Researcher: The target is a dUTPase from Bacillota, possibly just one domain of it: MRFTITQLRELQGELDARIFKQHDTDRKRTRIDRCLALSVEIGELANETRCFKYWSVRPASTREVLLEELEDSIHFLLSLGIDLEDQSDFIEGEDDGKHLSETFLDFYSATSTLTFDFTLENYLACFKFVAVLAEKLGFSESDLVEFYLKKNMKNHQRQDTHY

The starting binder is a nanobody: QVQLAETGGGLVQPGGARTLSCAASESISSINVMGWYRQAPGKPRELVAEILKLGATFYGDSLKGRFTISRDNAANTVNLQMNNLAPEDTALYYCNAFLIKNGVSRNYWGQGTQVTVSS

Predicted complex (target, then binder):
């Protein structure tokens, strides 16, 4: 799939500025926390797929729950891209033909590499896994954009109530 | 360093209207968040309105749509239109600018302009 990110990155920058102002912090001071938050969100998505739970017969969570968890990763990736001055118009990725657990471990490996070697090359290699996972989970670009916009609005509303 | 200058304060009768203007020393198109705050005597400073770089606006809960924030890029000002003013709107009104540059955030404040709604 091709995932267009130019407008979403701008919207993320707007949300980030509002959050930083309200919590008296900035982009530089929060970078390590945003990297950790990305790692947490990857794990939350994996939990909702249940792909690694060989001991259980329970199915994956609903499409909407999976989309919402994937959006939490997109949020932090867009935010980190602003630190790197990313100018990419889109992210591309295809189904990697691997077991979903293996895809998640590759994403963790890319996230760890980005965390400890913060470069645009490592960032783009990391963000690619959003497109890979969207393909494997059966999500379209319009699904990702729709759910990002819903979550962005919800995050602005949380700032209104001093969340 | 951003310098902010508020104008438009003064005495107004209940039910009246007033427009506050904030001129900035740097281009407002480069400033991430600009807003208006107010502080009545003995009360904490509170958000009145803010406008983001891309034009989204947010308002304090107590204002019930009576106030409108806008940008004028040509004049390089952020304006607050206040309608149906009441004595509880009496306060010192501050312009604020929040700028992120090279990943570091700065807050800038004006000196404030007094709005007094007479009884």
């Amino acid at each position: 799939m091709r995932f267009t990110i130019t407008q979403l990155r701008e919207l993320q920058g707007e949300l980030d500025a509002r959050i930083f102002k309200q919590h008296d912090t900035d982009r530089k001071r929060t970078r390590i926390d945003r990297c950790l938050a990305l790692s947490v969100e990857i794990g939350e998505l994996a939990n909702e797929t249940r792909c690694f739970k060989y001991w259980s017969v329970r199915p994956a969570s609903t499409r909407e729950v999976l989309l919402e968890e994937l959006e939490d990763s997109i949020h932090f990736l867009l935010s980190l891209g602003i630190d790197l001055e990313d100018q990419s118009d889109f992210i591309e990725g295809e189904d990697d033909g691997k077991h979903l657990s293996e895809t998640f471990l590759d994403f963790y490996s890319a996230t760890s590499t980005l965390t400890f070697d913060f470069t645009l090359e490592n960032y783009l290699a990391c963000f690619k896994f959003v497109a890979v996972l969207a393909e494997k989970l059966g999500f379209s670009e319009s699904d990702l954009v729709e759910f990002y916009l819903k979550k962005n609005m919800k995050n602005h509303q949380r700032q209104d109530t001093h969340y | 360093q951003v310098q902010l200058a508020e104008t438009g304060g003064g005495l107004v009768q209940p039910g009246g209207a007033r427009t506050l203007s904030c001129a900035a020393s740097e281009s407002i198109s480069s400033i991430n968040v600009m807003g208006w705050y107010r502080q009545a005597p003995g009360k904490p400073r509170e958000l009145v309105a803010e406008i983001l770089k891309l034009g989204a606006t947010f308002y304090g809960d107590s204002l019930k749509g009576r106030f409108t924030i806008s940008r004028d890029n040509a004049a390089n000002t952020v304006n607050l239109q206040m309608n149906n003013l009441a004595p509880e709107d009496t306060a010192l009104y501050y312009c604020n600018a929040f700028l992120i540059k090279n990943g570091v955030s700065r807050n800038y404040w004006g000196q404030g302009t007094q709005v007094t709604v007479s009884s």

With residues numbered sequentially along each chain, rather than by an antibody scheme, how does it sit?

Modeller: All structures and outcomes here are computed, and none has been confirmed by experiment. The nanobody lies against a helical stretch of the target that includes Glu14, Ala17, Arg18, Phe20 and Lys21. The binder's CDR2 meets Glu14 and Arg18, while Val33 in CDR1 and Phe98 in CDR3 rest on Ala17 and Lys21. Further along, CDR3 reaches the target's loop at Thr25 and Asp26 and the helix just beyond.

Researcher: Does editing the binder's Ser105 to Gly, in CDR3, favour binding or disfavour it?

Modeller: It is predicted to favour it, so this candidate becomes the current lead. Serine hydrogen-bonds to the backbone of the target's Thr25 and lies against Asp26. Glycine instead bonds to Asp26 through its own backbone, and the binder's Leu52 gains contact with the target's Arg18. Glycine's flexibility may help the loops fit together.

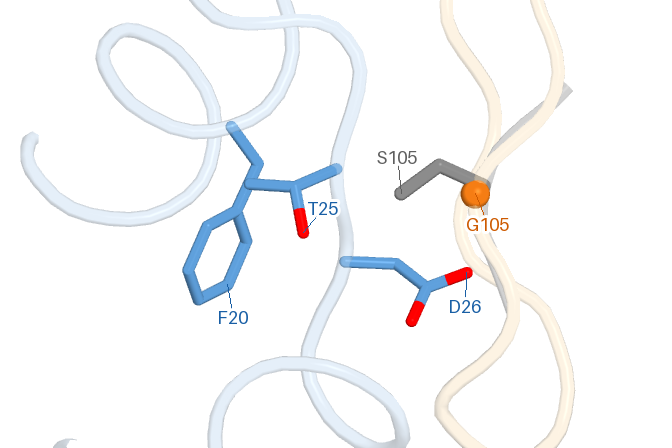
Ser105 to Gly near the target's Phe20, Thr25 and Asp26, with old side chains gray, new ones orange and target residues blue. In every panel, a dashed line is a polar contact in that particular model; the text counts only contacts that most of the models share.

Researcher: Suppose someone swapped Leu52 to Lys in CDR2. Would that be an upgrade?

Modeller: No, a large predicted downgrade. Leucine lies against the target's Glu14 and Arg18, and with lysine no reliable binding arrangement emerges. Lysine could in principle pair with Glu14, but a positive charge beside Arg18 may be a poor substitute for hydrophobic packing.

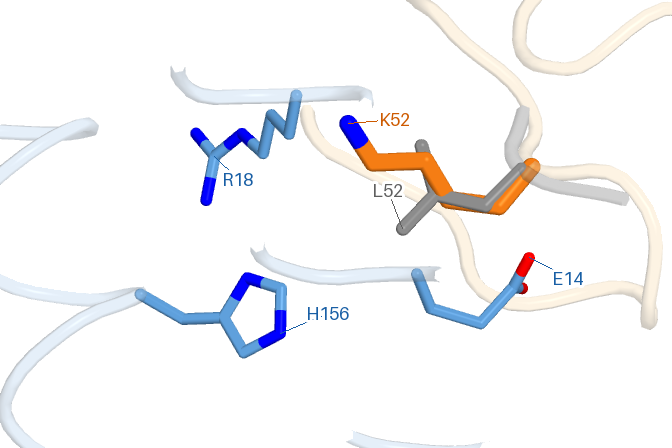
Leu52 to Lys, overlaid on the earlier pose, with the target's Glu14, Arg18 and His156.

Researcher: Would the binder bind better or worse after Leu54 to Thr, also in CDR2?

Modeller: Worse, by the prediction. Leucine touches the target's Glu10 and Glu14, and its backbone hydrogen-bonds to Glu14. Threonine makes a hydrogen bond to Glu14 but gives up the packing. The binder's Lys53 also loses its backbone bond to Glu14, and its Asp61 comes near the target's like-charged Asp160. These shifts may share the blame.

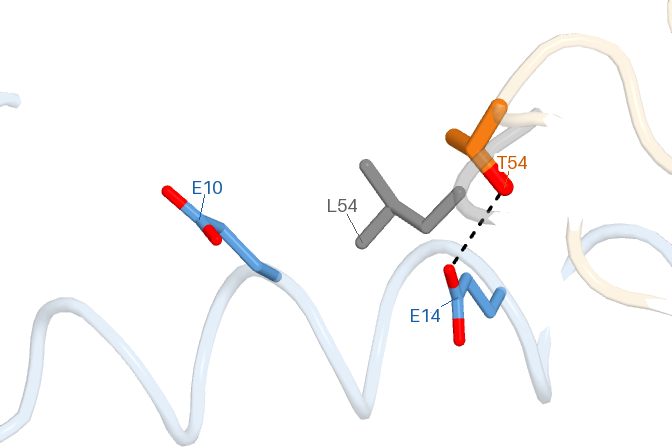
Leu54 to Thr beside the target's Glu10 and Glu14.

Researcher: Does Gly103 to Leu, in CDR3, help or hinder binding?

Modeller: It is predicted to help, and the current lead now carries both Gly105 and Leu103. The backbone hydrogen bonds to the target's Arg27 and Lys28 remain, while leucine adds packing against those residues and Asp83. Arginine and lysine have long hydrocarbon stems that suit a leucine. That seems to outweigh losing the binder's Leu54 contact with Glu10 and its Asn96 bond to Lys21.

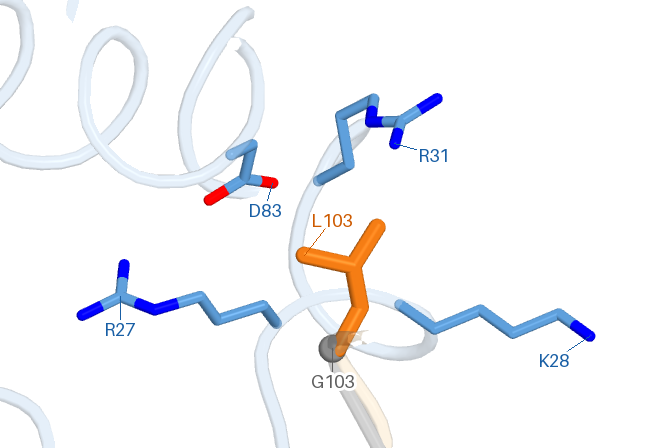
Gly103 to Leu among the target's Arg27, Lys28, Arg31 and Asp83.

Researcher: Would Phe58 to Tyr, Phe98 to Gln and Gly105 to Trp together be an upgrade?

Modeller: No, a steep downgrade in the prediction, with no dependable placement on the target. In the current lead, Phe58 in CDR2 rests on the target's Arg18 and His156, Phe98 covers Ala17, Phe20 and Lys21, and Gly105 bonds to Asp26. Added polarity or added bulk could be responsible, but the edits cannot be separated.

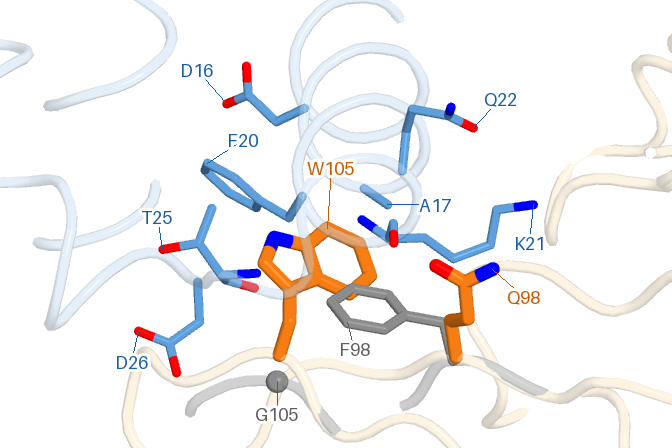
Gly105 to Trp and Phe98 to Gln, overlaid on the earlier pose, near the target's Ala17, Phe20, Lys21 and Asp26.

Researcher: Is binding better or worse after Lys53 to Arg in CDR2?

Modeller: Neither, it is predicted to be similar, so the edit is not kept. Lysine only grazes the target's Glu14. Arginine hydrogen-bonds to it, but through the backbone, so the new side chain seems to add little.

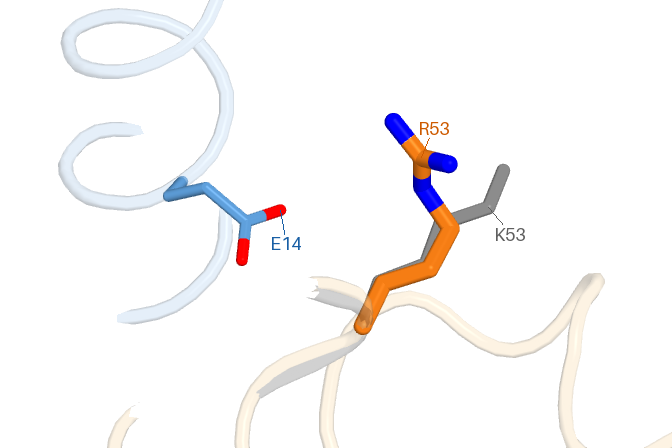
Lys53 to Arg beside the target's Glu14.

Researcher: Does Val33 to Ile, in CDR1, favour binding?

Modeller: The prediction says it disfavours it. Isoleucine keeps valine's contacts with the target's Ala17 and Lys21 and also reaches Arg18. Elsewhere, the binder's Asn96 bonds to Lys21 again and its Ile100 touches Phe20. These gains don't explain the decline, though the larger side chain might crowd the helix.

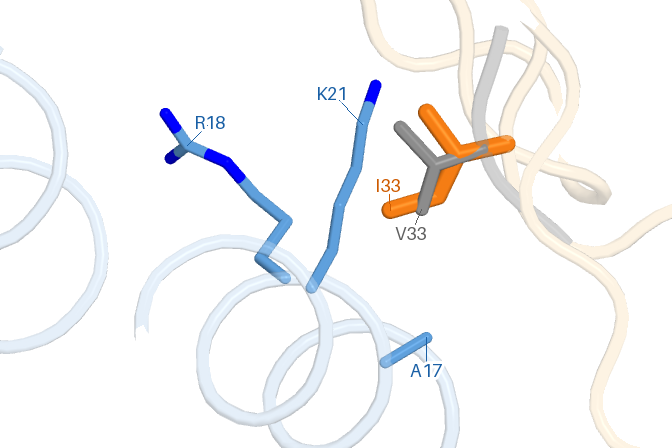
Val33 to Ile against the target's Ala17, Arg18 and Lys21.

Researcher: Suppose someone changed Lys101 to Arg in CDR3. An upgrade?

Modeller: No, the predicted effect is more of a wash, and lysine stays. Neither residue makes lasting contact with the target, and the charge is unchanged.

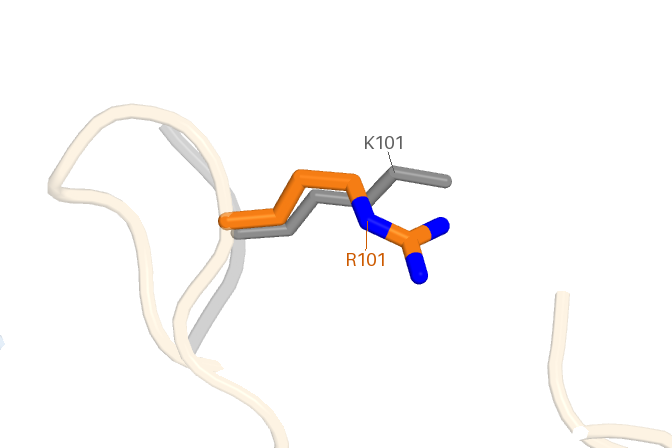
Lys101 to Arg, with no target residue close enough to be drawn.

Researcher: Would it bind better or worse after Leu54 to Tyr?

Modeller: Worse, according to the prediction. Like leucine, tyrosine rests on the target's Glu14 and bonds to it through the backbone, so the ring gains no new partner. The binder's Asn32 loses contact with the target's Ala17, but the contacts offer no firm explanation.

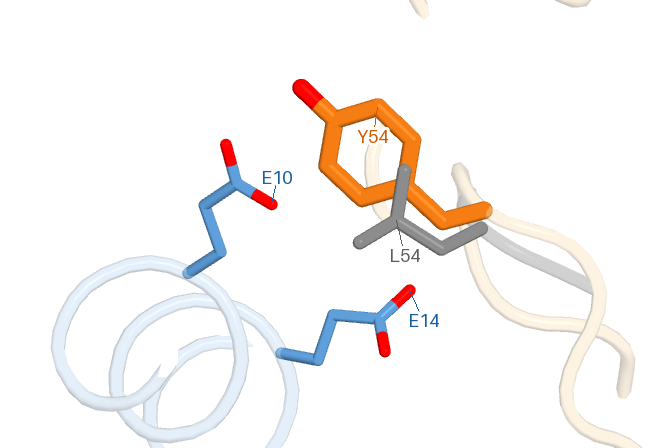
Leu54 to Tyr beside the target's Glu10 and Glu14.

Researcher: Does Leu54 to Ala favour binding or disfavour it?

Modeller: Neither, the prediction suggests, and leucine stays. Alanine preserves both the packing and the backbone bond with the target's Glu14, so leucine's bulk seems dispensable. The binder's Asn32 leaves Ala17 here too, so that loss alone is unlikely to explain the tyrosine result.

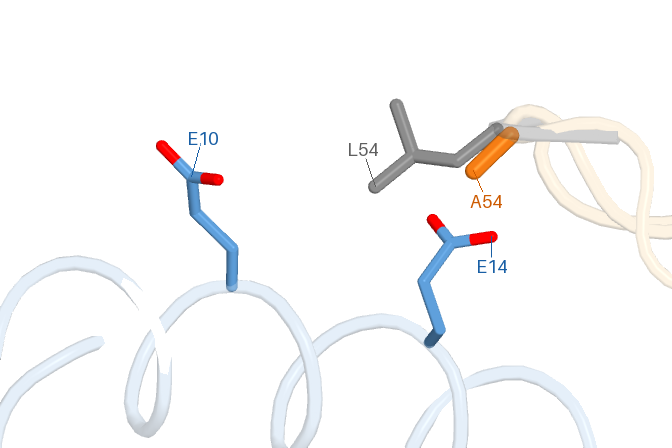
Leu54 to Ala beside the target's Glu10 and Glu14.

Researcher: Would swapping Phe98 to Ile, on its own, be an upgrade?

Modeller: No, a major predicted downgrade, leaving no credible bound arrangement. Phenylalanine spans the target's Ala17, Phe20 and Lys21. Isoleucine is hydrophobic too, so the ring's size and flat shape probably matter.

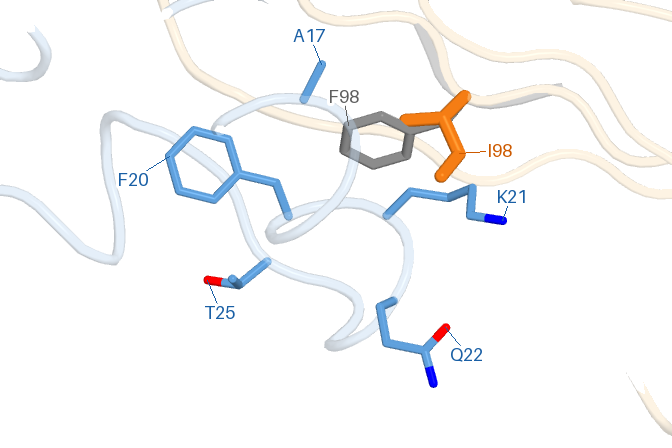
Phe98 to Ile, overlaid on the earlier pose, near the target's Ala17, Phe20 and Lys21.

Researcher: Better or worse after Glu50 to Tyr in CDR2?

Modeller: Predicted binding is far worse. Glutamate forms salt bridges with the target's Arg18 and Lys21, which neutral tyrosine cannot do. The nanobody settles differently, with tyrosine against the target's Leu149. That suggests the negative charge helps anchor the original pose.

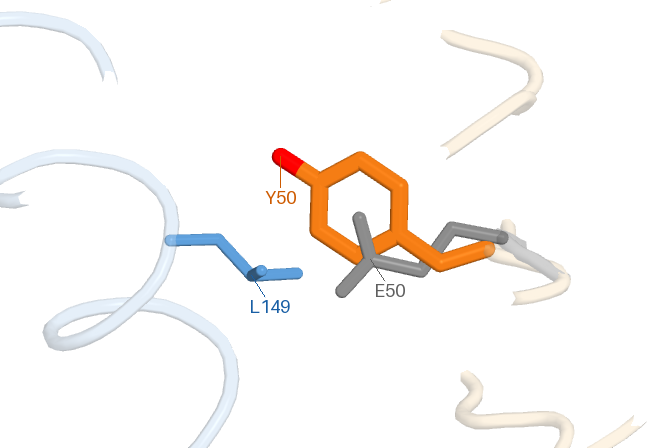
Glu50 to Tyr with the target's Leu149, the old binder overlaid on the new pose.

Researcher: Do Glu50 to Lys, Leu54 to Gln and Asn96 to Leu together favour binding?

Modeller: They strongly disfavour it in the prediction, and the pose changes. Position 50 trades the target's Arg18 and Lys21 for a salt bridge with Glu10 and contacts with Gln7 and Leu11. Gln54 loses leucine's hold on Glu14, and position 96, in CDR3, moves from the edge of Lys21 onto Gln7. Charge reversal at 50 is a plausible cause, given the tyrosine result, but it isn't isolated here.

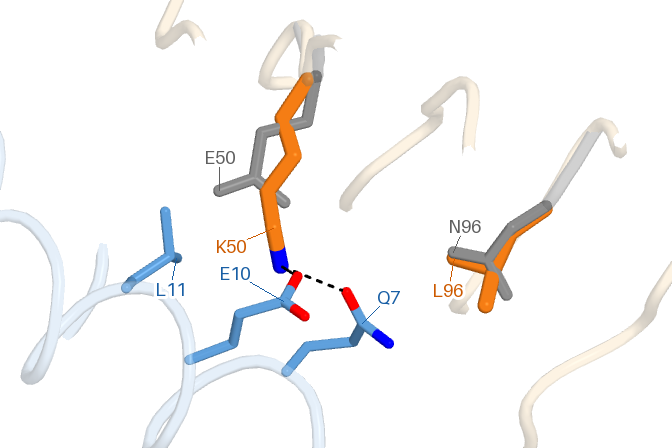
Glu50 to Lys and Asn96 to Leu with the target's Gln7, Glu10 and Leu11, the old binder overlaid on the new pose.

Researcher: Suppose someone combined Phe58 to Glu, Phe98 to Leu and Gly105 to Arg. An upgrade?

Modeller: No, a severe predicted downgrade, with no trustworthy pose. The edits remove the rings that rest on the target's Arg18 and Phe20, and put a long side chain by Asp26. Losing Phe98 might be enough, judging by isoleucine, so this says little about the other positions.

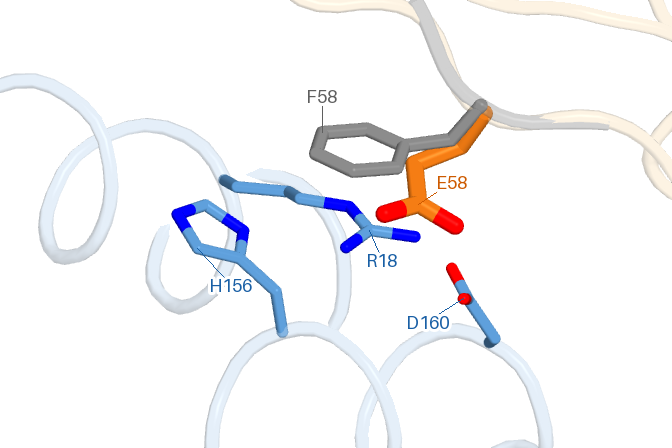
Phe58 to Glu, overlaid on the earlier pose, with the target's Arg18, His156 and Asp160.

Researcher: Would it bind better or worse after Lys53 to Arg, Asn96 to Asp and Leu99 to Arg?

Modeller: Better, by the prediction, and all three join the current lead. Asn96 only brushes the target's Lys21, whereas aspartate forms a salt bridge with it. Arg53 makes its backbone bond to Glu14, and the binder's Ile100 gains contact with Phe20. Position 99, in CDR3, has no stable target contact before or after. Since Arg53 alone changes little, the salt bridge is a likely contributor, though no candidate tests it separately.

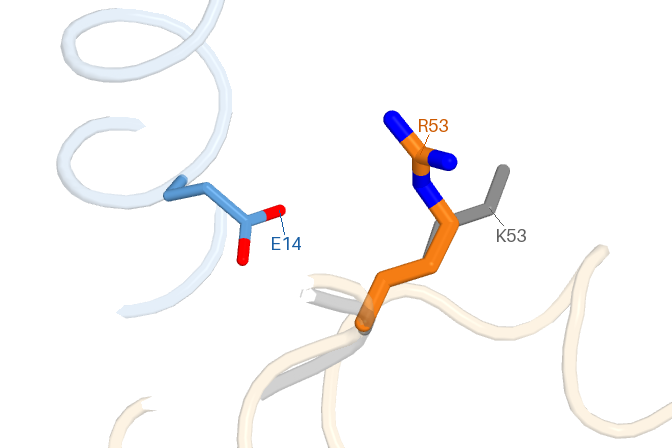
Lys53 to Arg beside the target's Glu14.

Researcher: Does changing Gly105 back to Ser favour binding or disfavour it?

Modeller: It is predicted to disfavour it, so glycine stays. Serine keeps the backbone bond to the target's Asp26, packs against that residue and regains its bond to the Thr25 backbone. The added contacts don't explain the drop, but both directions of this edit fit a preference for glycine's flexibility.

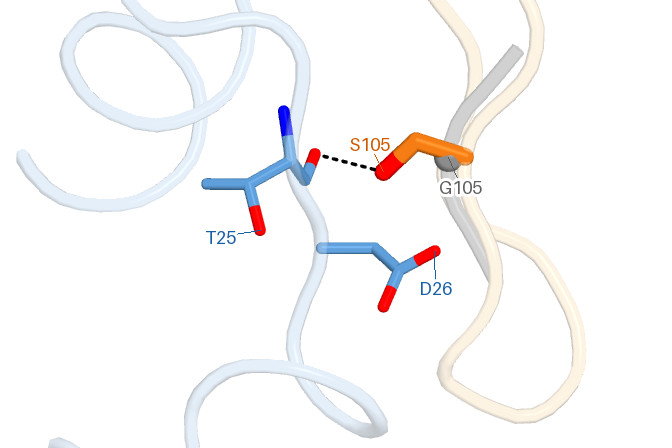
Gly105 to Ser beside the target's Thr25 and Asp26.

Researcher: Which design comes out best overall?

Modeller: The one carrying Lys53 to Arg, Asn96 to Asp, Leu99 to Arg, Gly103 to Leu and Ser105 to Gly. Its predicted binding is far better than the starting design's, and its interface is modelled with confidence.

Its sequence is: QVQLAETGGGLVQPGGARTLSCAASESISSINVMGWYRQAPGKPRELVAEILRLGATFYGDSLKGRFTISRDNAANTVNLQMNNLAPEDTALYYCDAFRIKNLVGRNYWGQGTQVTVSS

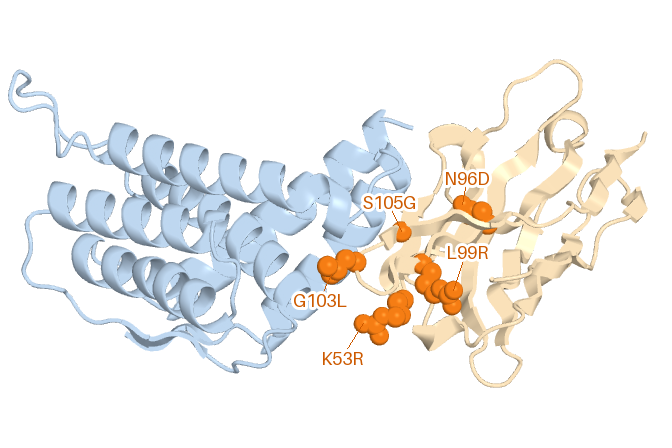
The whole final complex, with the target pale blue, the binder pale orange and side chains that differ from the start as orange spheres.

Researcher: So what does this target want from a binder?

Modeller: The predictions favour negative charge facing the target's Arg18 and Lys21, supplied by the binder's Glu50 and probably helped by Asp96. Around it they favour hydrophobic packing on the helix, from an aromatic ring at 98, leucine at 52 and a compact valine at 33. Phe58 also packs there, though it is never edited alone. Position 54 does equally well with leucine or alanine, keeping its backbone bond to the target's Glu14. In CDR3, leucine at 103 suits the target's Arg27 and Lys28, and glycine at 105 suits the loop at Asp26.

The predictions argue most strongly against losing the charge at 50, replacing the ring at 98 or putting lysine at 52. They also discourage isoleucine at 33, threonine or tyrosine at 54 and serine at 105, even where such an edit adds contacts.